The starting design is a 66-residue minibinder with three helices, set against a largely helical target, a lysozyme inhibitor LprI N-terminal domain-containing protein from Alphaproteobacteria.

Target sequence: MALAQPQQVLRDGGESAAMHNAAYDRGLAESYTSPETIGEMLQCSALWQRWSDILGSSQDSAFVANLREELSAARAGIRHRYWQRQARRDMLEDSDLSYFDKMHARAESWADSQAAGYATGADSKN

Starting design: SMSDAEIRAYIWVFLLALAKLGKKSAKKLKKFKEKNFPNDPRAREYLDAIIKDLEEFEKEDKKRKQ

This is the structural model for those sequences.
């Protein structure tokens, strides 16, 4: 059936999911504090949105199915919207639309860069 | 050892975990870098770029509070 496949079969979807789950647990074990600024909230929102998009476009059903619930597309969407809402609430308190627009654009650009870095590893060009 | 794809995935998911509760991400990423990749120049270079971008972001964030 399958010959020694090139790079697409080098990682079982379940094994990839397990690695992602372990990495998430490691990150949760580090010390944390809540975001204090609109900028930090927008970065949180932007990262979770990219993860939701990545999972929504994934064709690797074993990978998606074996991710823990906290890394699911549904949870990523909830976290994206939560932090977006918090950032907008805090903007109203500060009344600085110019600042909000600036930090929103920078958070989007930063999250795009991080997602591209992740995709570069997954899409390894020979 | 970890492949380039595994390193990038690990770092990405670590950022997501921080983004659940995240604050002072550049400082935490510096600590993460030293703890987890003390001897991996590829991972360190990649993390240094992320950290630099975060430091620039934090600098702009501070301008509002002045």
């Amino acid at each position: 059936m399958a010959l020694a496949q090139p790079q697409q079969v080098l990682r079982d979807g379940g094994e990839s999911a397990a690695m992602h789950n372990a990495a998430y647990d490691r990150g949760l074990a580090e010390s944390y504090t809540s975001p204090e600024t609109i900028g930090e909230m927008l970065q949180c929102s932007a990262l979770w949105q990219r993860w939701s998009d990545i999972l929504g476009s994934s064709q690797d059903s074993a990978f998606v199915a074996n991710l823990r619930e906290e890394l699911s597309a549904a949870r990523a969407g909830i976290r994206h919207r939560y932090w977006q809402r918090q950032a907008r609430r805090d903007m109203l308190e500060d009344s600085d639309l110019s600042y909000f627009d600036k930090m929103h654009a920078r958070a989007e650009s930063w999250a795009d860069s991080q997602a591209a870095g992740y995709a570069t590893g997954a899409d390894s060009k020979n | 050892s970890m492949s380039d794809a595994e390193i990038r995935a690990y770092i990405w998911v670590f950022l997501l975990a921080l983004a659940k509760l995240g604050k002072k991400s550049a400082k935490k990423l510096k600590k993460f870098k030293e703890k987890n990749f003390p001897n991996d120049p590829r991972a360190r270079e990649y993390l240094d770029a992320i950290i630099k971008d975060l430091e620039e972001f934090e600098k702009e964030d501070k301008k509002r509070k002045q």

Binder helix 1 supplies much of the interface, with W12 and L16 resting on the target's L47 and W51. Helix 3 lays F57 against target M103 and its neighbours, while helix 2 makes polar contacts with target R26 and E30. All structures and outcomes described here are computed predictions, and none has been checked by experiment.

Each candidate is made from the current lead, initially the starting design, and compared with it. A change carries forward only if its candidate takes the lead.

## Candidate 1: L54K

In binder helix 3, L54 rests on target W110. With lysine in its place, the candidate ranks far worse and has no reliable predicted pose. A likely reason is that a flexible, charged side chain cannot reproduce leucine's compact, nonpolar fit against the indole ring.

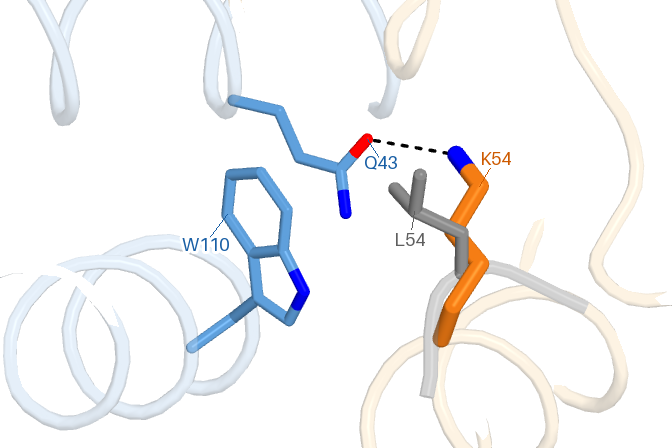
L54K beside target Q43 and W110, with the old side chain in gray, the new one in orange and target residues in blue. Throughout, dashed lines are the polar contacts of just the one model drawn; the text counts only contacts that most of the models share.

## Candidate 2: L16F

The binder's L16, in helix 1, nestles among target L47, W48 and W51. Computed binding goes down with phenylalanine, and the binder's placement becomes uncertain. Both side chains are hydrophobic, so the trouble is probably the size and rigidity of the ring.

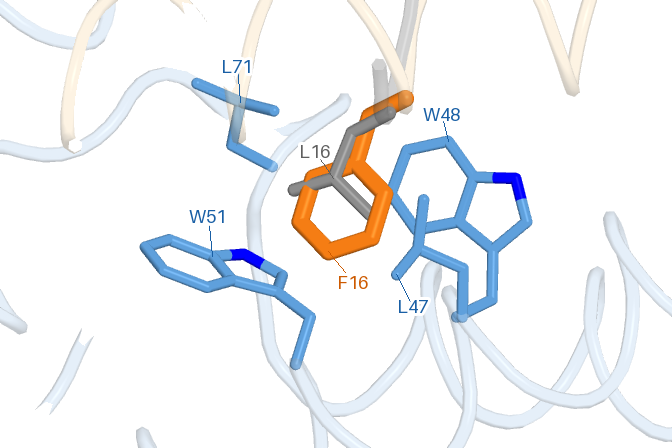
L16F with target L47, W48, W51 and L71.

## Candidate 3: K23I

K23, in the loop after binder helix 1, forms a salt bridge with target E36. The isoleucine candidate ranks about the same and is not kept. In a shifted pose, I23 reaches target Q43, L47 and W110, but the bridge to E36 is lost, as is one from binder E6 to target R11. The new packing may simply offset those losses.

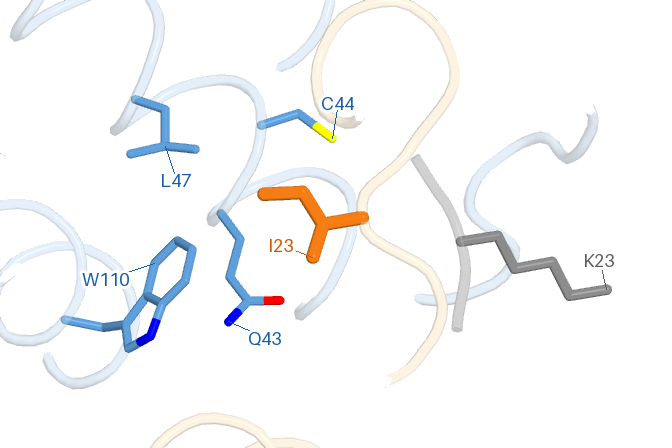
K23I near target Q43, C44, L47 and W110, with the old binder overlaid on the new pose.

## Candidate 4: K35M

On binder helix 2, K35 pairs with the negative charge of target E30. Methionine leaves computed binding essentially unchanged, so the current lead stays. M35 makes no lasting contact with the target, which suggests that the salt bridge adds little, as is common for ion pairs exposed to water.

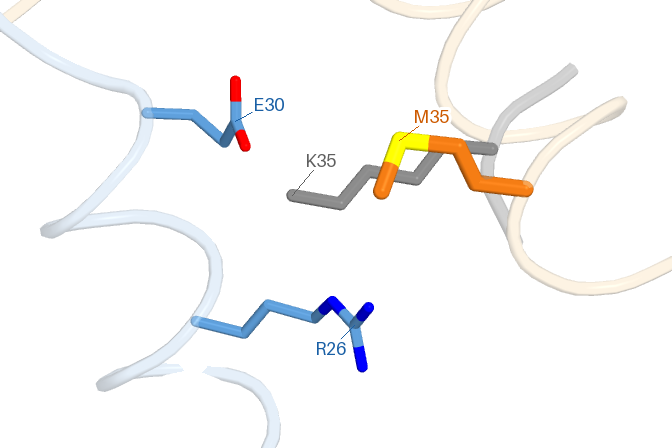
K35M alongside target R26 and E30.

## Candidate 5: L15Y

L15 in binder helix 1 lies against target Q114. Tyrosine comes out behind in the prediction. There is no dependable pose to show why, though a longer side chain with a polar tip may be hard to accommodate here.

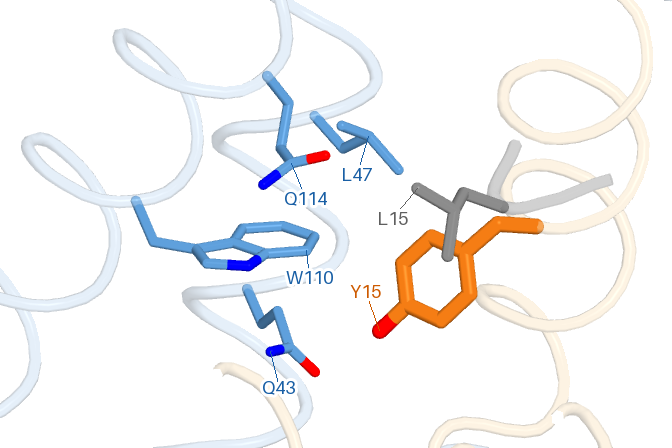
L15Y with target Q43, L47, W110 and Q114.

## Candidate 6: F14Q

The ring of F14, also in binder helix 1, covers target G27 and E30. With glutamine, the candidate ranks lower. Q14 hydrogen-bonds to the backbone of target A23, but the ring's packing disappears, along with a backbone hydrogen bond between binder L21 and target S34. Glycine leaves a flat patch on a helix, which an aromatic ring probably covers better than an amide does.

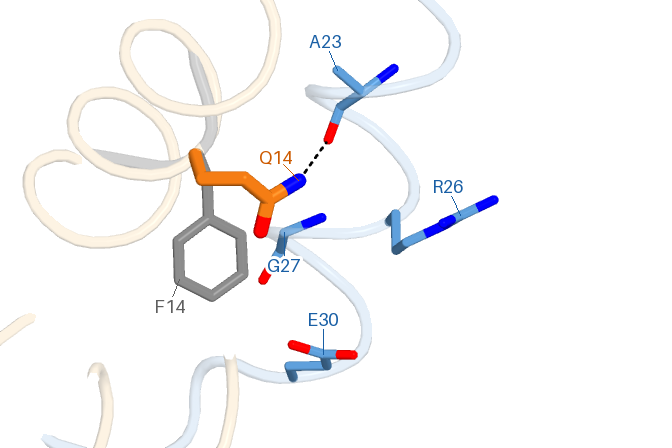
F14Q facing target A23, R26, G27 and E30.

## Candidate 7: R8S

Early in binder helix 1, R8 hydrogen-bonds to the backbone of target G117 and leans on T120. Changing it to serine sends computed binding down. The model cannot place this candidate with confidence, and serine is presumably too short to make arginine's contacts.

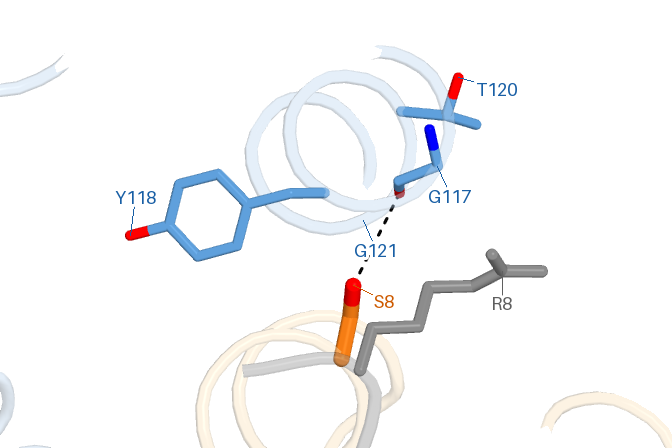
R8S near target G117, Y118, T120 and G121.

## Candidate 8: L21K

L21, near the end of binder helix 1, touches Y32 in a target loop and shares a backbone hydrogen bond with target S34. The lysine candidate ranks far better and becomes the current lead.

K21 only grazes target T33, S34, P35 and W83, so its own contacts do not explain the gain. Its neighbours do engage further: binder A19 meets target W48, the backbone of binder K20 hydrogen-bonds to target W83, and binder K23 reaches target E40. The change may let this whole segment settle more favorably.

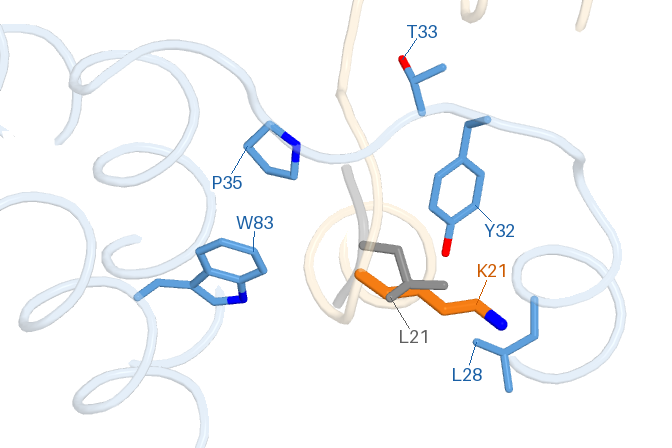
L21K with target L28, Y32, T33, P35 and W83.

## Candidate 9: L18V

In the current lead, L18 of helix 1 only brushes target G27 and E30. Valine ranks worse. It makes a faint contact with target S31, while binder A19 loses its packing against target L47 and its backbone hydrogen bond to W48. Valine branches close to the backbone and suits helices less well than leucine, which could unsettle this turn.

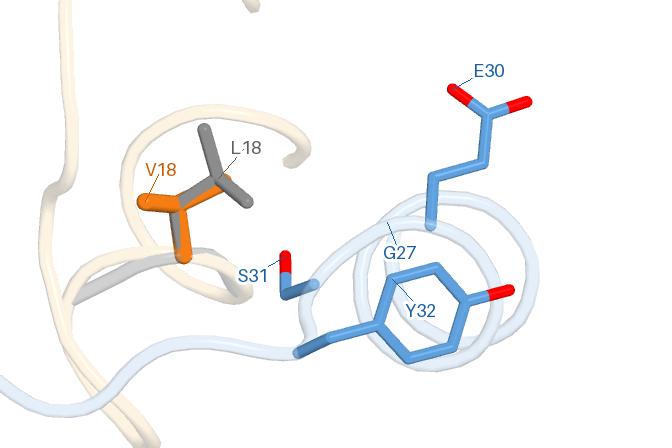
L18V beside target G27, E30, S31 and Y32.

## Candidate 10: L54F

Binder L54 still sits against target W110, and this time it becomes phenylalanine. The candidate comes out behind in the prediction. F54 keeps the tryptophan contact, but binder I50 parts from target Q114 and binder K24 from target L47. Taken with L54K, this suggests that the site is sensitive to shape as well as polarity.

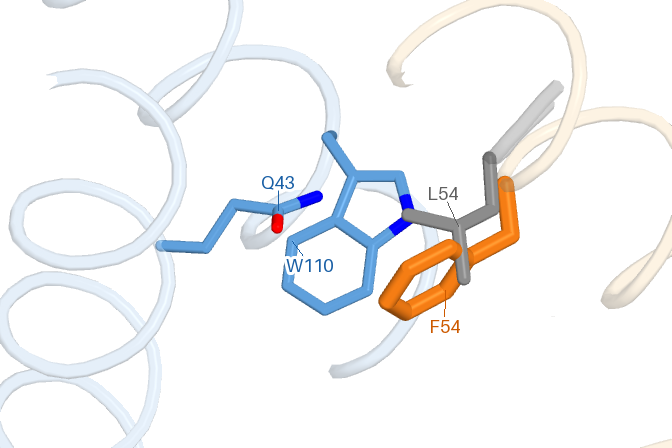
L54F next to target Q43 and W110.

## Candidate 11: R8D

Binder R8 now touches target T120 and G121 while bonding to the backbone of G117. With aspartate, computed binding goes down sharply, and no trustworthy pose emerges. Like serine, aspartate lacks arginine's reach. It also cannot donate a hydrogen bond to a backbone carbonyl, and its negative charge may be unwelcome near one.

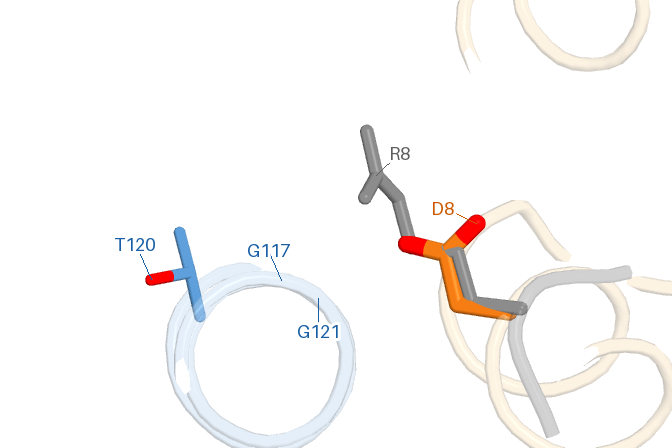
R8D with target G117, T120 and G121.

## Candidate 12: F57E

F57 on binder helix 3 fits among target G39, Q43, M103, R106 and A107. The glutamate candidate ranks far lower. E57 forms a salt bridge with target R106 but gives up the rest of that patch. A charge pair apparently cannot replace the broad surface covered by the ring.

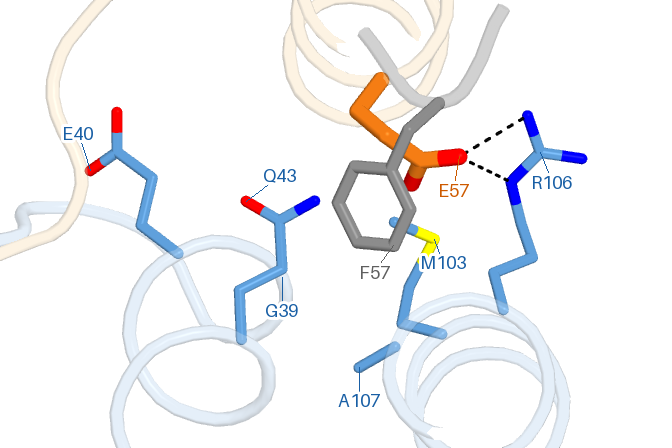
F57E among target G39, E40, Q43, M103, R106 and A107.

## Candidate 13: Y46N

Earlier in binder helix 3, Y46 lies over target G117. Asparagine puts the candidate far behind in the prediction. N46 has no persistent target contact, and binder R8 loses its hydrogen bond to the same glycine. The tyrosine may therefore both cover the target and help position the arginine.

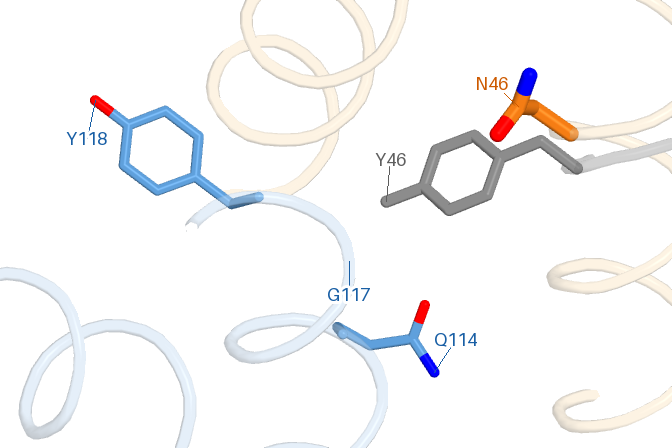
Y46N near target Q114, G117 and Y118.

## Candidate 14: N36D

N36 in binder helix 2 hydrogen-bonds to target R26. Computed binding goes up with aspartate, and N36D joins L21K in the current lead. D36 forms a salt bridge with that arginine, and the backbone of binder A17 gains a hydrogen bond to target S31. The likely advantage is that aspartate adds a complementary charge while keeping nearly the same shape, so, unlike F57E, it sacrifices little packing.

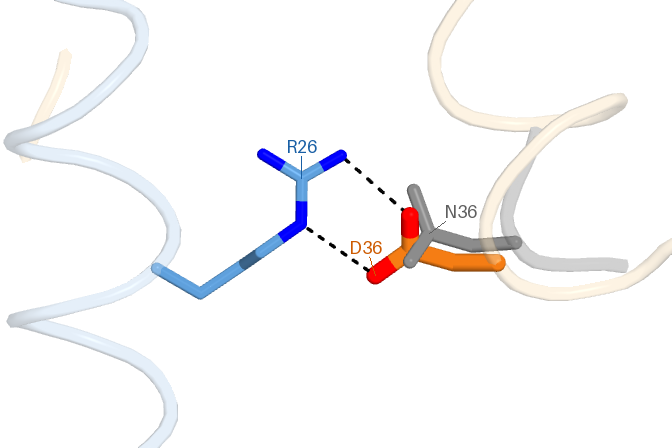
N36D facing target R26.

## Candidate 15: K24I

In the current lead, loop residue K24 lies along target Q43, L47 and W110. The isoleucine candidate ranks higher, so this change also carries forward. I24 keeps only the contact with target W110, while the backbones of binder L18 and K21 gain hydrogen bonds to target S31. A compact hydrophobic side chain plausibly suits the tryptophan and helps seat the end of binder helix 1.

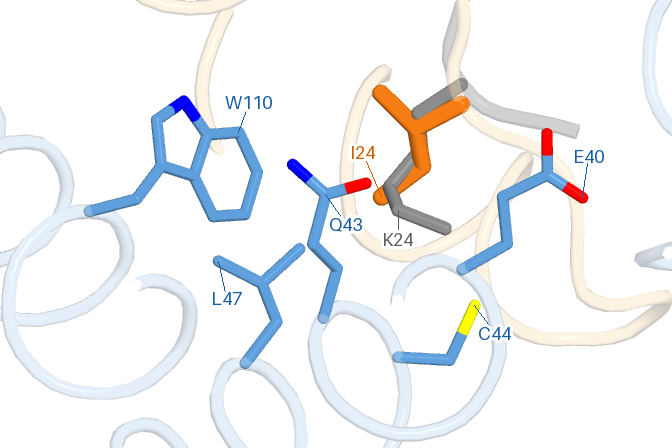
K24I with target E40, Q43, C44, L47 and W110.

## Candidate 16: D61E

D61 in binder helix 3 hydrogen-bonds to target T37 and Y99, touches M103 and sits near the like charge of E40. Glutamate comes out about level in the prediction and is not adopted. E61 keeps those contacts and adds a hydrogen bond to the backbone of target G39, yet remains close to E40. Binder A17 and L18 lose their bonds to target S31, perhaps cancelling any benefit.

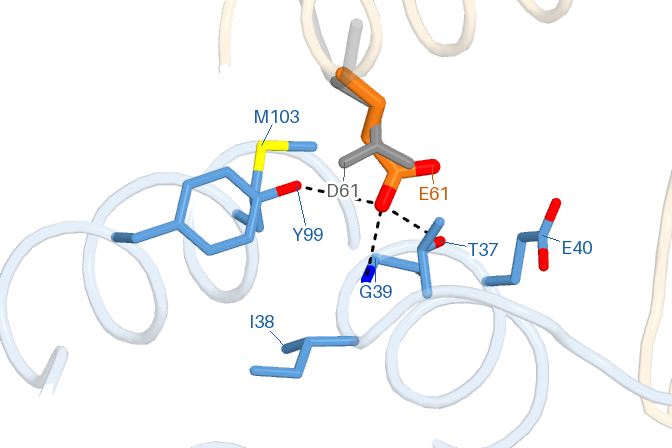
D61E beside target T37, I38, G39, E40, Y99 and M103.

## Candidate 17: F32N

F32 on binder helix 2 makes only glancing contact with target R26. With asparagine the ranking hardly moves, and the current lead stands. N32 does not engage the target consistently. Unlike the rings of binder F14 and F57, this one covers little of the target, so there is probably little to lose.

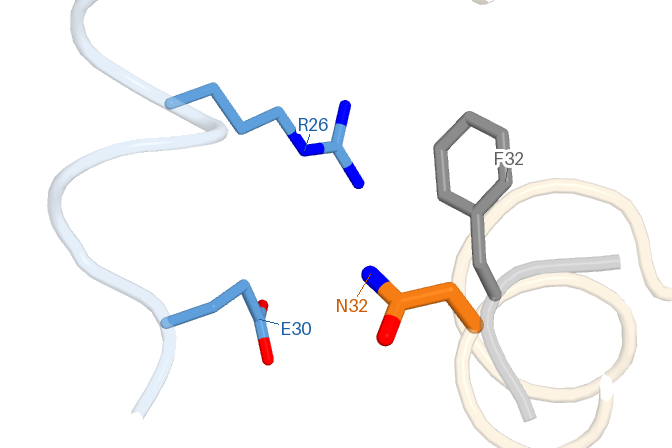
F32N near target R26 and E30.

## What the predictions favor

The best design of the series is L21K+K24I+N36D. It ranks far better than the start, and its interface is predicted with confidence.

Final design: SMSDAEIRAYIWVFLLALAKKGKISAKKLKKFKEKDFPNDPRAREYLDAIIKDLEEFEKEDKKRKQ

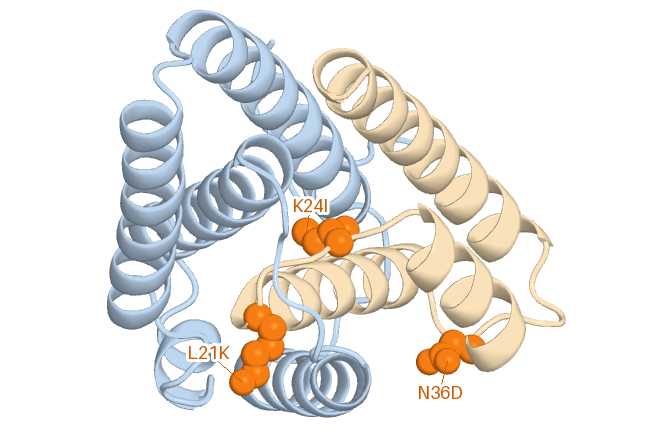
The whole final complex, with the target in pale blue, the binder in pale orange and the side chains that differ from the start as orange spheres.

Against this target, the predictions favor a closely fitted hydrophobic face. Binder W12, which is never varied, and L16 occupy the patch around target L47 and W51. Aromatic rings at binder positions 14, 46 and 57 cover target helices where glycines leave room, leucine is preferred to the alternatives tried at 15, 16, 18 and 54, and isoleucine at 24 joins L54 on target W110.

Around that face, they favor a binder with arginine at 8 to reach the backbone of target G117, aspartate at 36 to pair with target R26, and lysine at 21, whose benefit seems indirect. Binder positions 23, 32, 35 and 61 tolerate the changes tried without gaining from them. The predictions argue against putting aromatic rings at 15, 16 or 54, placing a charge at 54 or valine at 18, shortening R8, or trading a well-packed ring for a hydrogen bond or salt bridge.